# Around a Tryptophan: Minibinder Contacts with an Exiguobacterium Protein

A tryptophan on one of the target's strands gave this site its character, drawing a cluster of binder side chains around its ring. The target was a polymerase nucleotidyl transferase domain-containing protein from Exiguobacterium, and its partner was a 63-residue minibinder.

Target sequence: MPLVASRYPDYCAVLLAGSHTRGQATAQSDVDLIIFETSRRQAFRESFLHDGVPVEAFVHSFETIQPFFESDRERDRPSLQRMIADSWTIKDHPHLASIRKEAIQQLADGPIAWTNSEQERTRYFLSDLLDDFESVTNRAEGLAIASRLYEQSIEFILRANRCYIGQGKWAIRALAEFNEDYASRHTAAFELYYQSDDRREVIELLDAYLAPFGGRYFDGFSLGK

Starting binder: SKEELLKEEEGFQLIQITKKNSVIFVLKWQGQVFRNEYPAEEAEEMAKFWIKFFNFVVDLFRN

The two are predicted to dock like this:
Amino acid sequence: MPLVASRYPDYCAVLLAGSHTRGQATAQSDVDLIIFETSRRQAFRESFLHDGVPVEAFVHSFETIQPFFESDRERDRPSLQRMIADSWTIKDHPHLASIRKEAIQQLADGPIAWTNSEQERTRYFLSDLLDDFESVTNRAEGLAIASRLYEQSIEFILRANRCYIGQGKWAIRALAEFNEDYASRHTAAFELYYQSDDRREVIELLDAYLAPFGGRYFDGFSLGK
Amino acid sequence: SKEELLKEEEGFQLIQITKKNSVIFVLKWQGQVFRNEYPAEEAEEMAKFWIKFFNFVVDLFRN
């Protein structure tokens, strides 16, 4: 492994991950490497080209990986767990089996459930944003609100149902995994709004997301009290 | 559908499967399989990309 040995001389394990392992590669896709070094105290990430191939390296030790698994960032958006679970082992190590098993188990378990307070807060702010969208008269403002609604409503329905969330393209992919009908309707509703300024399908769908949890929320909410 | 072996090295195989409207690239090694599908018109571009990826992966396994 000349590439790995020259950049990470203390390496003891190597995993190959990325969109190729998930069947989603394009001509612009990078290769993700997870490198384990024997004595690293702080994980880091870097990007480089190798023979014209874009590489993202996530550099850990077996000590840094455990706190990273339990971080707030990974609890809702398990990017590292997904990379490990879907990876090929390029250089094996006795610790990799337990790490992979833990990643797979965490993905199967889903995120820690919202507290009632967390759910009520998210429901309130989504409701507020949806009220703004319903009353908006300026097209540019409507587009900005719709952008927020698109992602935040997906996050609400997924987390309220104990599902992991994602950002950008991963949001709609996560919704499709949870409920393919919802993902289809979500895309169609926002497409109609972007094409024609017709807000009704978005409003109806997002109210349907809210309904099992009490619908729109305003009266009785407090923050900081 | 047509199946052709594009490269084989160090026990890795890169296979192109050509269908009417699509192309599939398959990378195999020791029972592990990566499979990606593209529109048929992208076949030439994606073959170049998958050959570069194949060479990168093979070099990772070499000492």

Every structure and outcome here came from computational prediction, with nothing measured at the bench.

At the start, the binder's strands surrounded that tryptophan, target Trp88, and reached the stretch from His20 to Ala25. The binder's helix ran from beside target Ala27 to a largely hydrophobic surface including Leu3, Leu33 and Ile90. Each mutant was built on the running best, initially the starting binder, and compared with it.

## The helix and its neighbouring strands

We began with Leu27Arg/Leu60Val, and computed binding went down. Binder Leu27 had rested against target Trp88, and Leu60 against target Leu33 and Ile90. Adding charge at one hydrophobic contact and shortening another may have loosened both, but the mutant could not be placed reliably.

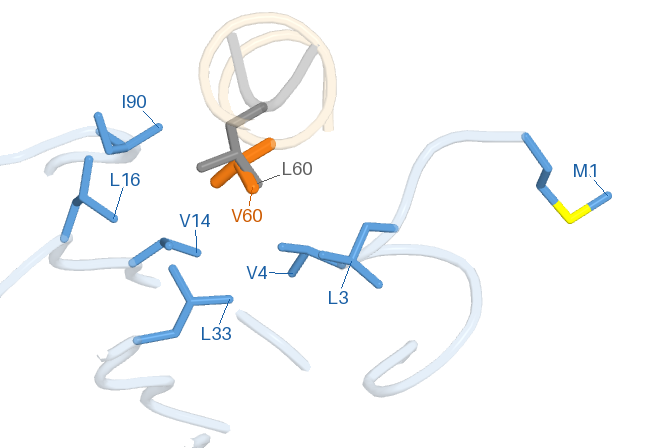
Leu60Val near target Leu33 and Ile90, with the old side chain in gray, the new one in orange and target residues in blue. Dashes in these pictures mark polar contacts in a single prediction; some don't hold up in repeat predictions, and the text doesn't count them.

Met46Trp/Phe49Tyr was a poorer predicted binder. Both original helix residues had lain against the target's loop at Thr26 and Ala27, with Phe49 also reaching target His20. Larger side chains may have crowded that loop, although no dependable structure emerged to show it.

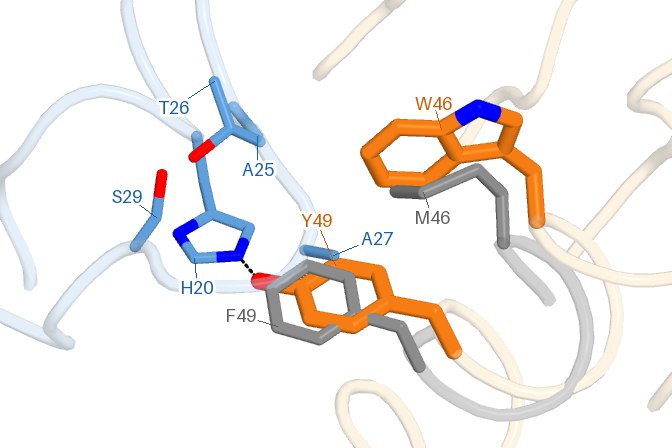
Met46Trp and Phe49Tyr beside target His20, Thr26 and Ala27.

With Phe53Glu/Arg62Phe, computed binding fell. Binder Phe53 had touched target His20 and Val31, while Arg62 had shared a backbone hydrogen bond with target Met1. The new arrangement was uncertain, but burying a carboxylate in place of an aromatic ring would plausibly be costly.

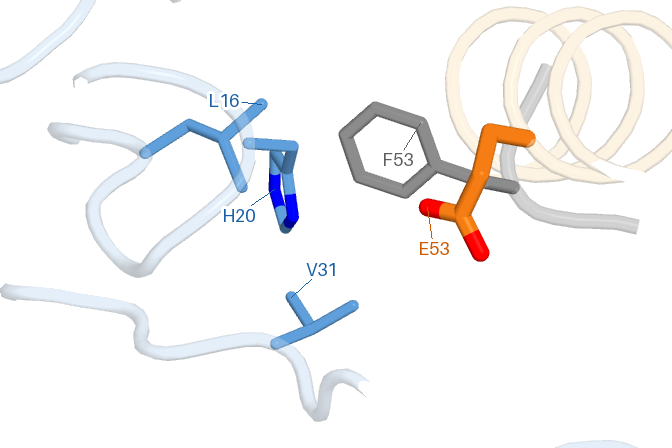
Phe53Glu among target Leu16, His20 and Val31.

Asn36Val/Arg62Phe also lowered computed binding. From a binder strand, Asn36 had hydrogen-bonded to the target backbone at His20, Gln24 and Ala25. Valine, lacking an amide, kept only the contact with target Gly23, and Phe62 found no lasting partner. Either loss could have mattered.

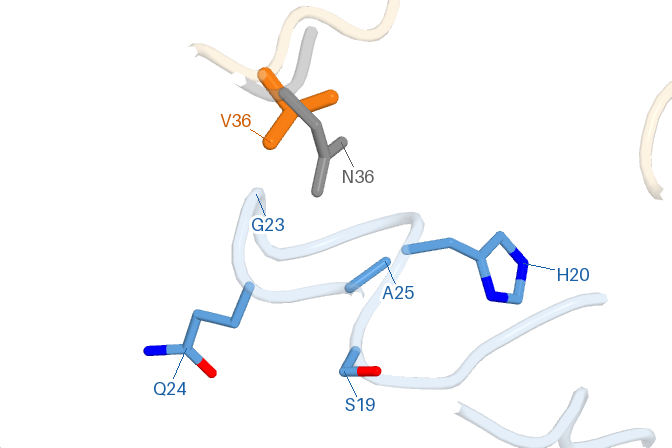
Asn36Val beside target His20, Gly23, Gln24 and Ala25.

Next came Phe53Val/Leu60His, a poorer predicted binder. Its position on the target was unresolved. Valine may have been too short to reach target His20, or ill suited to a helix, and histidine may have been too polar for target Leu33 and Ile90.

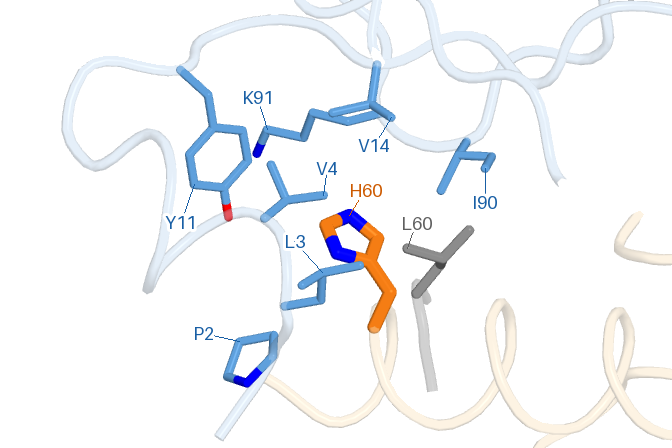
Leu60His with target Leu3, Val4 and Ile90.

## The strands facing Trp88 and His20

Phe34Asn/Phe53Leu sent computed binding sharply up and became the running best. On the binder's strand, Phe34 had contacted target Leu16, Thr21 and Trp88. Asparagine gave up Leu16, added His20 and formed a hydrogen bond with Trp88. In the helix, Leu53 kept target His20 but left Val31, while elsewhere binder Trp29 gained target Ile90. Smaller side chains may have let the surfaces settle together, though neither mutation could be credited alone.

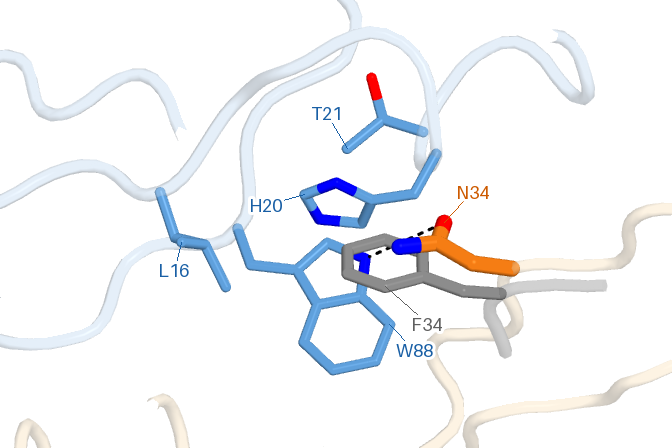
Phe34Asn among target Leu16, His20, Thr21 and Trp88.

On that new background, Asn34Met/Asn36Ile brought computed binding down. Met34 kept the surrounding contacts and added target Leu16, but lost the hydrogen bond to Trp88. Ile36 touched target Gly23 and Ala25 without bonding to the backbone. Nonpolar contact apparently did not repay the lost hydrogen bonds.

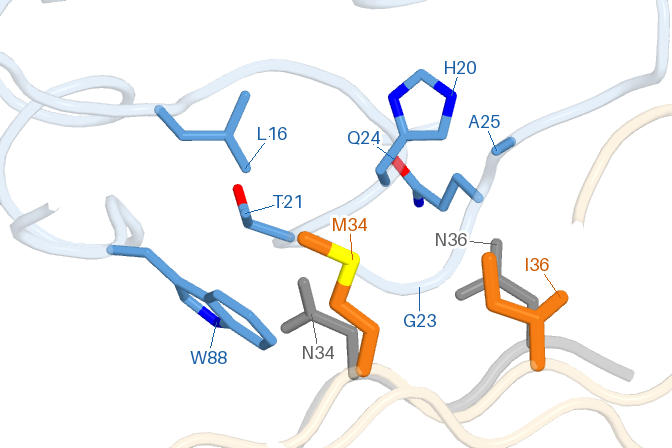
Asn34Met and Asn36Ile with target His20, Gly23, Ala25 and Trp88.

Leu27Val/Asn36Tyr was a far poorer predicted binder. Val27 still met target Trp88, but Tyr36 abandoned the backbone bonds, touching target Thr21 and hydrogen-bonding to Trp88 instead. Binder Asn34 also lost target His20 and Thr21, suggesting that the bulky ring had displaced the strand.

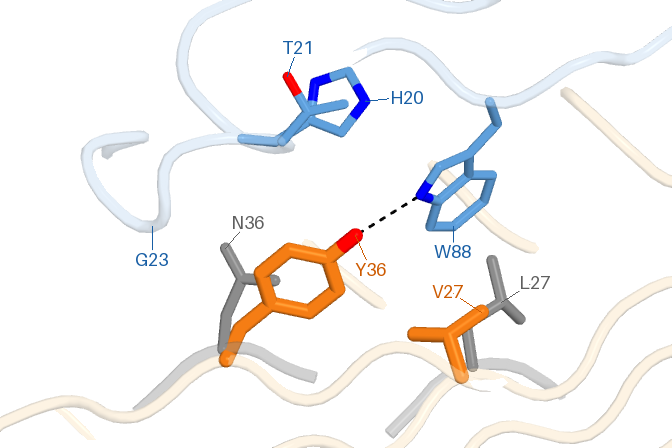
Leu27Val and Asn36Tyr near target Thr21 and Trp88, with the old binder laid onto the new pose.

Computed binding dropped with Tyr38Leu/Phe61Met. Binder Tyr38 had leaned on target Ala25 and bonded to its backbone, whereas leucine made no consistent contact. Met61 only grazed target Ile90, where phenylalanine had rested. Binder Asn36 also lost its bonds to target His20 and Ala25, so the tyrosine may have steadied its neighbour.

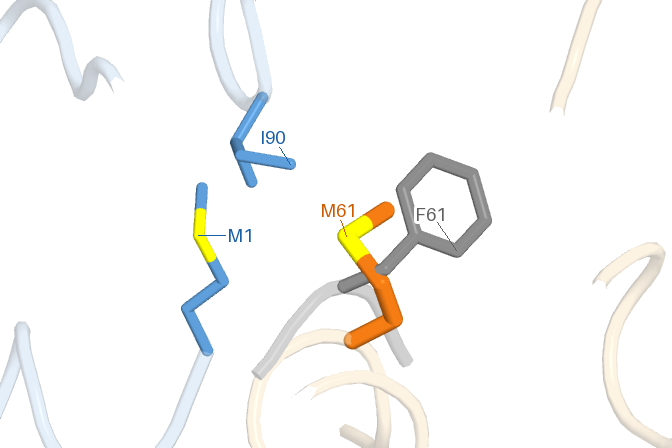
Phe61Met beside target Met1 and Ile90.

Asn34Leu/Leu60Ala made a poorer predicted binder. Leu34 retained the same target neighbours but could not hydrogen-bond to Trp88. Ala60 touched target Leu3 in place of Leu33 and Ile90, probably leaving that hydrophobic patch underfilled.

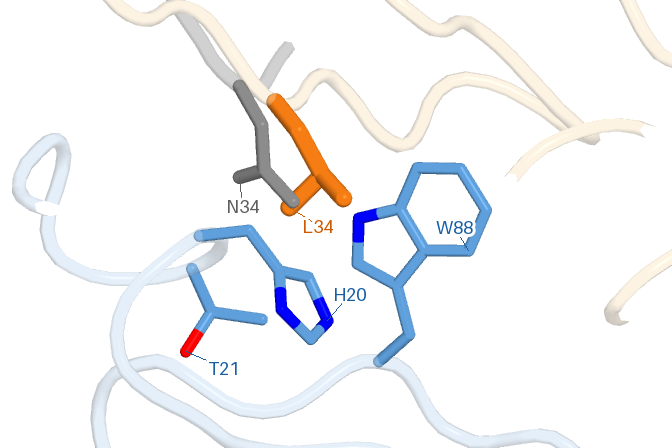
Asn34Leu with target His20, Thr21 and Trp88.

## The helix on the hydrophobic surface

With Phe49Ser/Phe56Leu, computed binding went down steeply. Binder Phe49 had covered target Ala25, Ala27 and Ser29, a loop that serine scarcely reached. Phe56 had spanned target Leu3, Val31, Leu33, His50, Val53 and Val55, and leucine lost Val31, Leu33 and Val55. The helix presumably buried less hydrophobic surface.

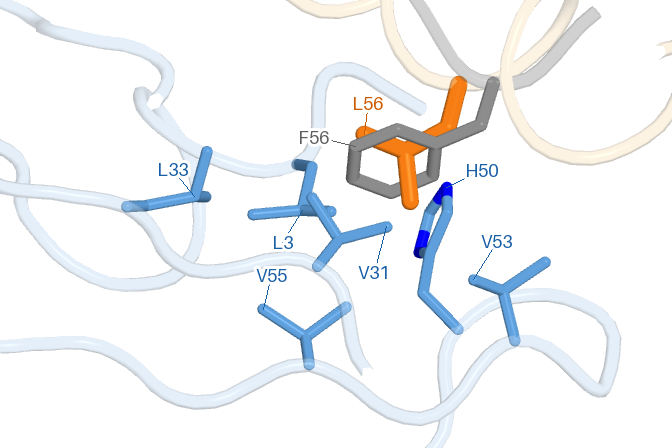
Phe56Leu among target Leu3, Val31, Leu33, His50, Val53 and Val55.

Lys52Arg/Phe56Tyr reduced computed binding. Binder Lys52 had lain along target Val53, which arginine merely brushed. Tyr56 preserved the phenylalanine's contacts except target Leu33, and its hydroxyl may have been unwelcome in such nonpolar surroundings.

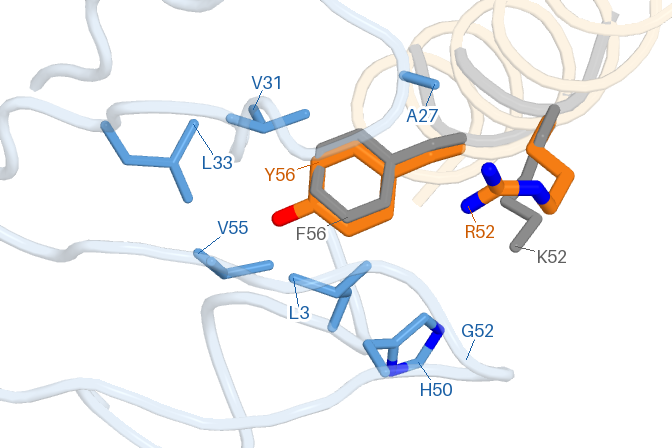
Lys52Arg and Phe56Tyr with target Ala27, Val31, Leu33 and His50.

Leu53His/Leu60Tyr was a much poorer predicted binder. The binder's Leu53 had met target His20, and Leu60 had met target Leu33 and Ile90. Rigid, more polar rings may have fitted badly, but the modelled complex was too uncertain to reveal new contacts.

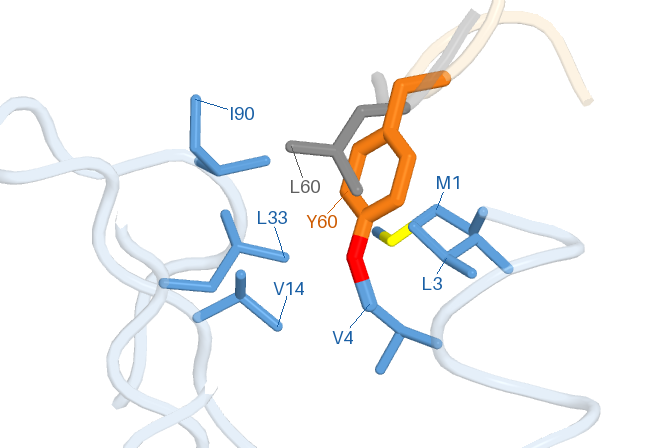
Leu60Tyr near target Leu3, Leu33 and Ile90.

For Trp29Met/Leu60Met, computed binding fell a long way. The binder's strand residue Trp29 had stretched across target Trp88, Thr89 and Ile90, while methionine reached only Trp88. Met60 kept the leucine's partners and added target Val4. The contacts pointed toward the loss of the broad indole ring, without isolating it.

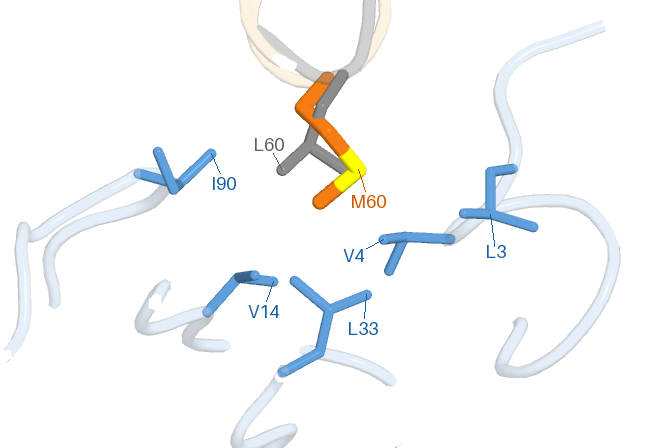
Leu60Met beside target Val4, Leu33 and Ile90.

## Between Trp88 and the loop after His20

Asn34Met/Phe61Ile raised computed binding and was carried forward as the running best. Met34 sat against target His20, Thr21 and Trp88 without the asparagine's hydrogen bond, which was evidently dispensable here. Ile61 only skimmed target Met1 and Ile90, the phenylalanine's former partner. Binder Gln32 gained a bond to the target backbone at Thr89, but that had also appeared with Asn34Leu/Leu60Ala, so the contacts did not fully explain the gain.

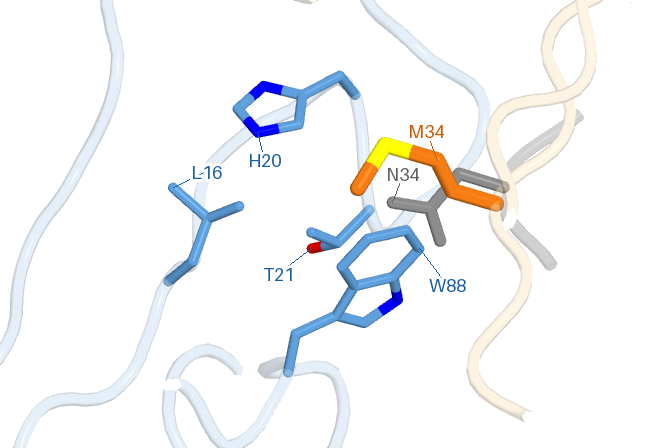
Asn34Met among target Leu16, His20, Thr21 and Trp88.

Against this design, Met34Ile/Asn36Ile was a far poorer predicted binder. Ile34 kept the methionine's partners, while Ile36 lay along target Gly23, Gln24 and Ala25 with the backbone hydrogen bonds gone. As with the earlier replacements of binder Asn36, losing the amide was a likely contributor.

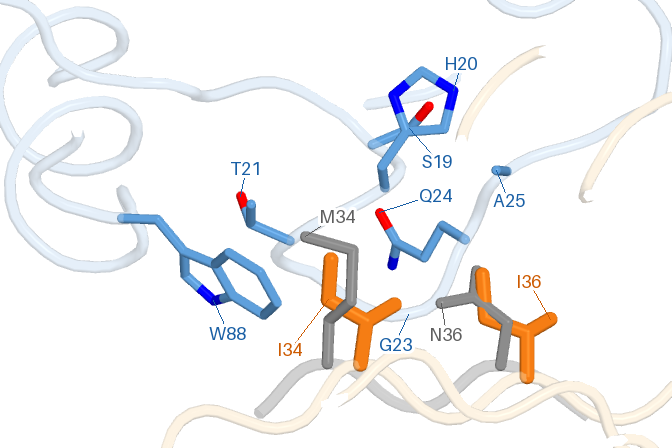
Met34Ile and Asn36Ile with target His20, Gln24, Ala25 and Trp88.

Phe49Ile/Arg62His left computed binding about the same, and the running best stood. Ile49 held target Ala27 but released Ala25 and Ser29. His62 made a backbone hydrogen bond with target Met1, which arginine had hardly touched in this background. These changes may have cancelled, or both may have mattered little.

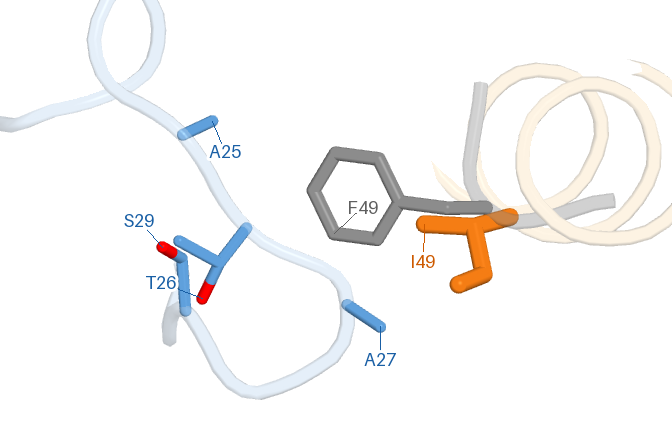
Phe49Ile beside target Ala25, Thr26, Ala27 and Ser29.

With Phe12Leu/Phe49Ser, computed binding was essentially unchanged, and neither mutation was kept. The binder's Leu12 maintained the strand's contact with target Trp88, while Ser49 largely withdrew from the loop around target Ala27. That tolerance suggested Phe56Leu had driven the steep fall of Phe49Ser/Phe56Leu, although the backgrounds differed.

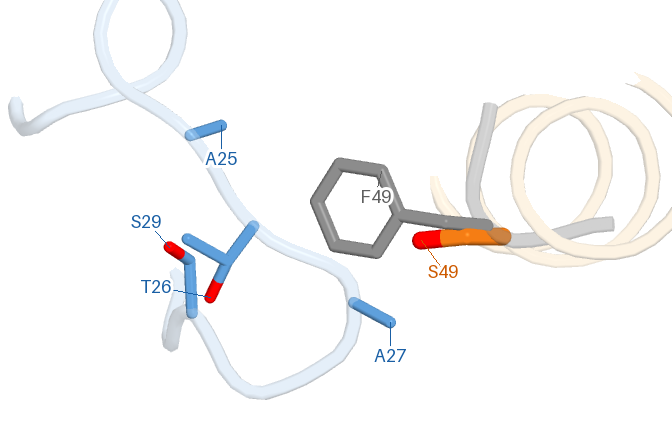
Phe49Ser beside target Ala25, Thr26, Ala27 and Ser29.

## The whole interface

The best design overall carried Phe34Met/Phe53Leu/Phe61Ile relative to the start. It was a far better predicted binder, with a confidently modelled interface.

Final binder: SKEELLKEEEGFQLIQITKKNSVIFVLKWQGQVMRNEYPAEEAEEMAKFWIKLFNFVVDLIRN

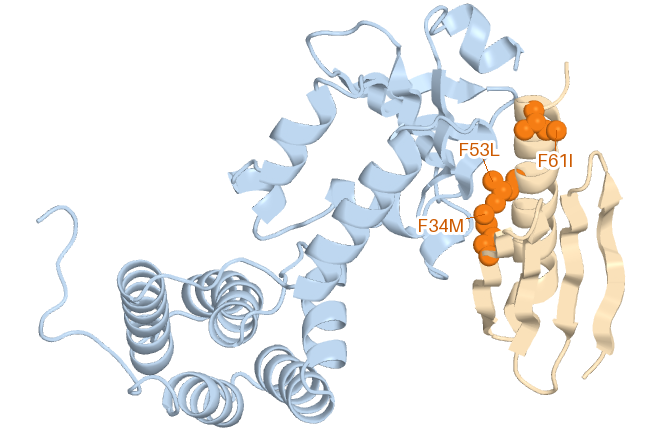
The final complex, with the target in pale blue, the binder in pale orange and side chains differing from the start as orange spheres.

So what did this target want? Because mutations came in pairs, the preferences at single positions remained inferences. On the binder's strands, the predictions favored Asn36 and Tyr38 for hydrogen bonds to the target backbone, and a broad Trp29 across target Trp88 and Ile90. Binder position 34 accommodated asparagine or flexible methionine, with methionine in the best combination, while nonpolar residues at 12 and 27 helped enclose the target's tryptophan.

Along the binder's helix, the predictions favored leucine at 53 against target His20, phenylalanine at 56 across the hydrophobic surface, and leucine at 60 against target Leu33 and Ile90. Binder position 49 appeared to tolerate smaller side chains. The designs they disfavored put charge at 27 or 53, placed polar rings at 53, 56 or 60, shrank 29, 56 or 60, or replaced the side chains at 36 and 38 that bonded to the target's backbone.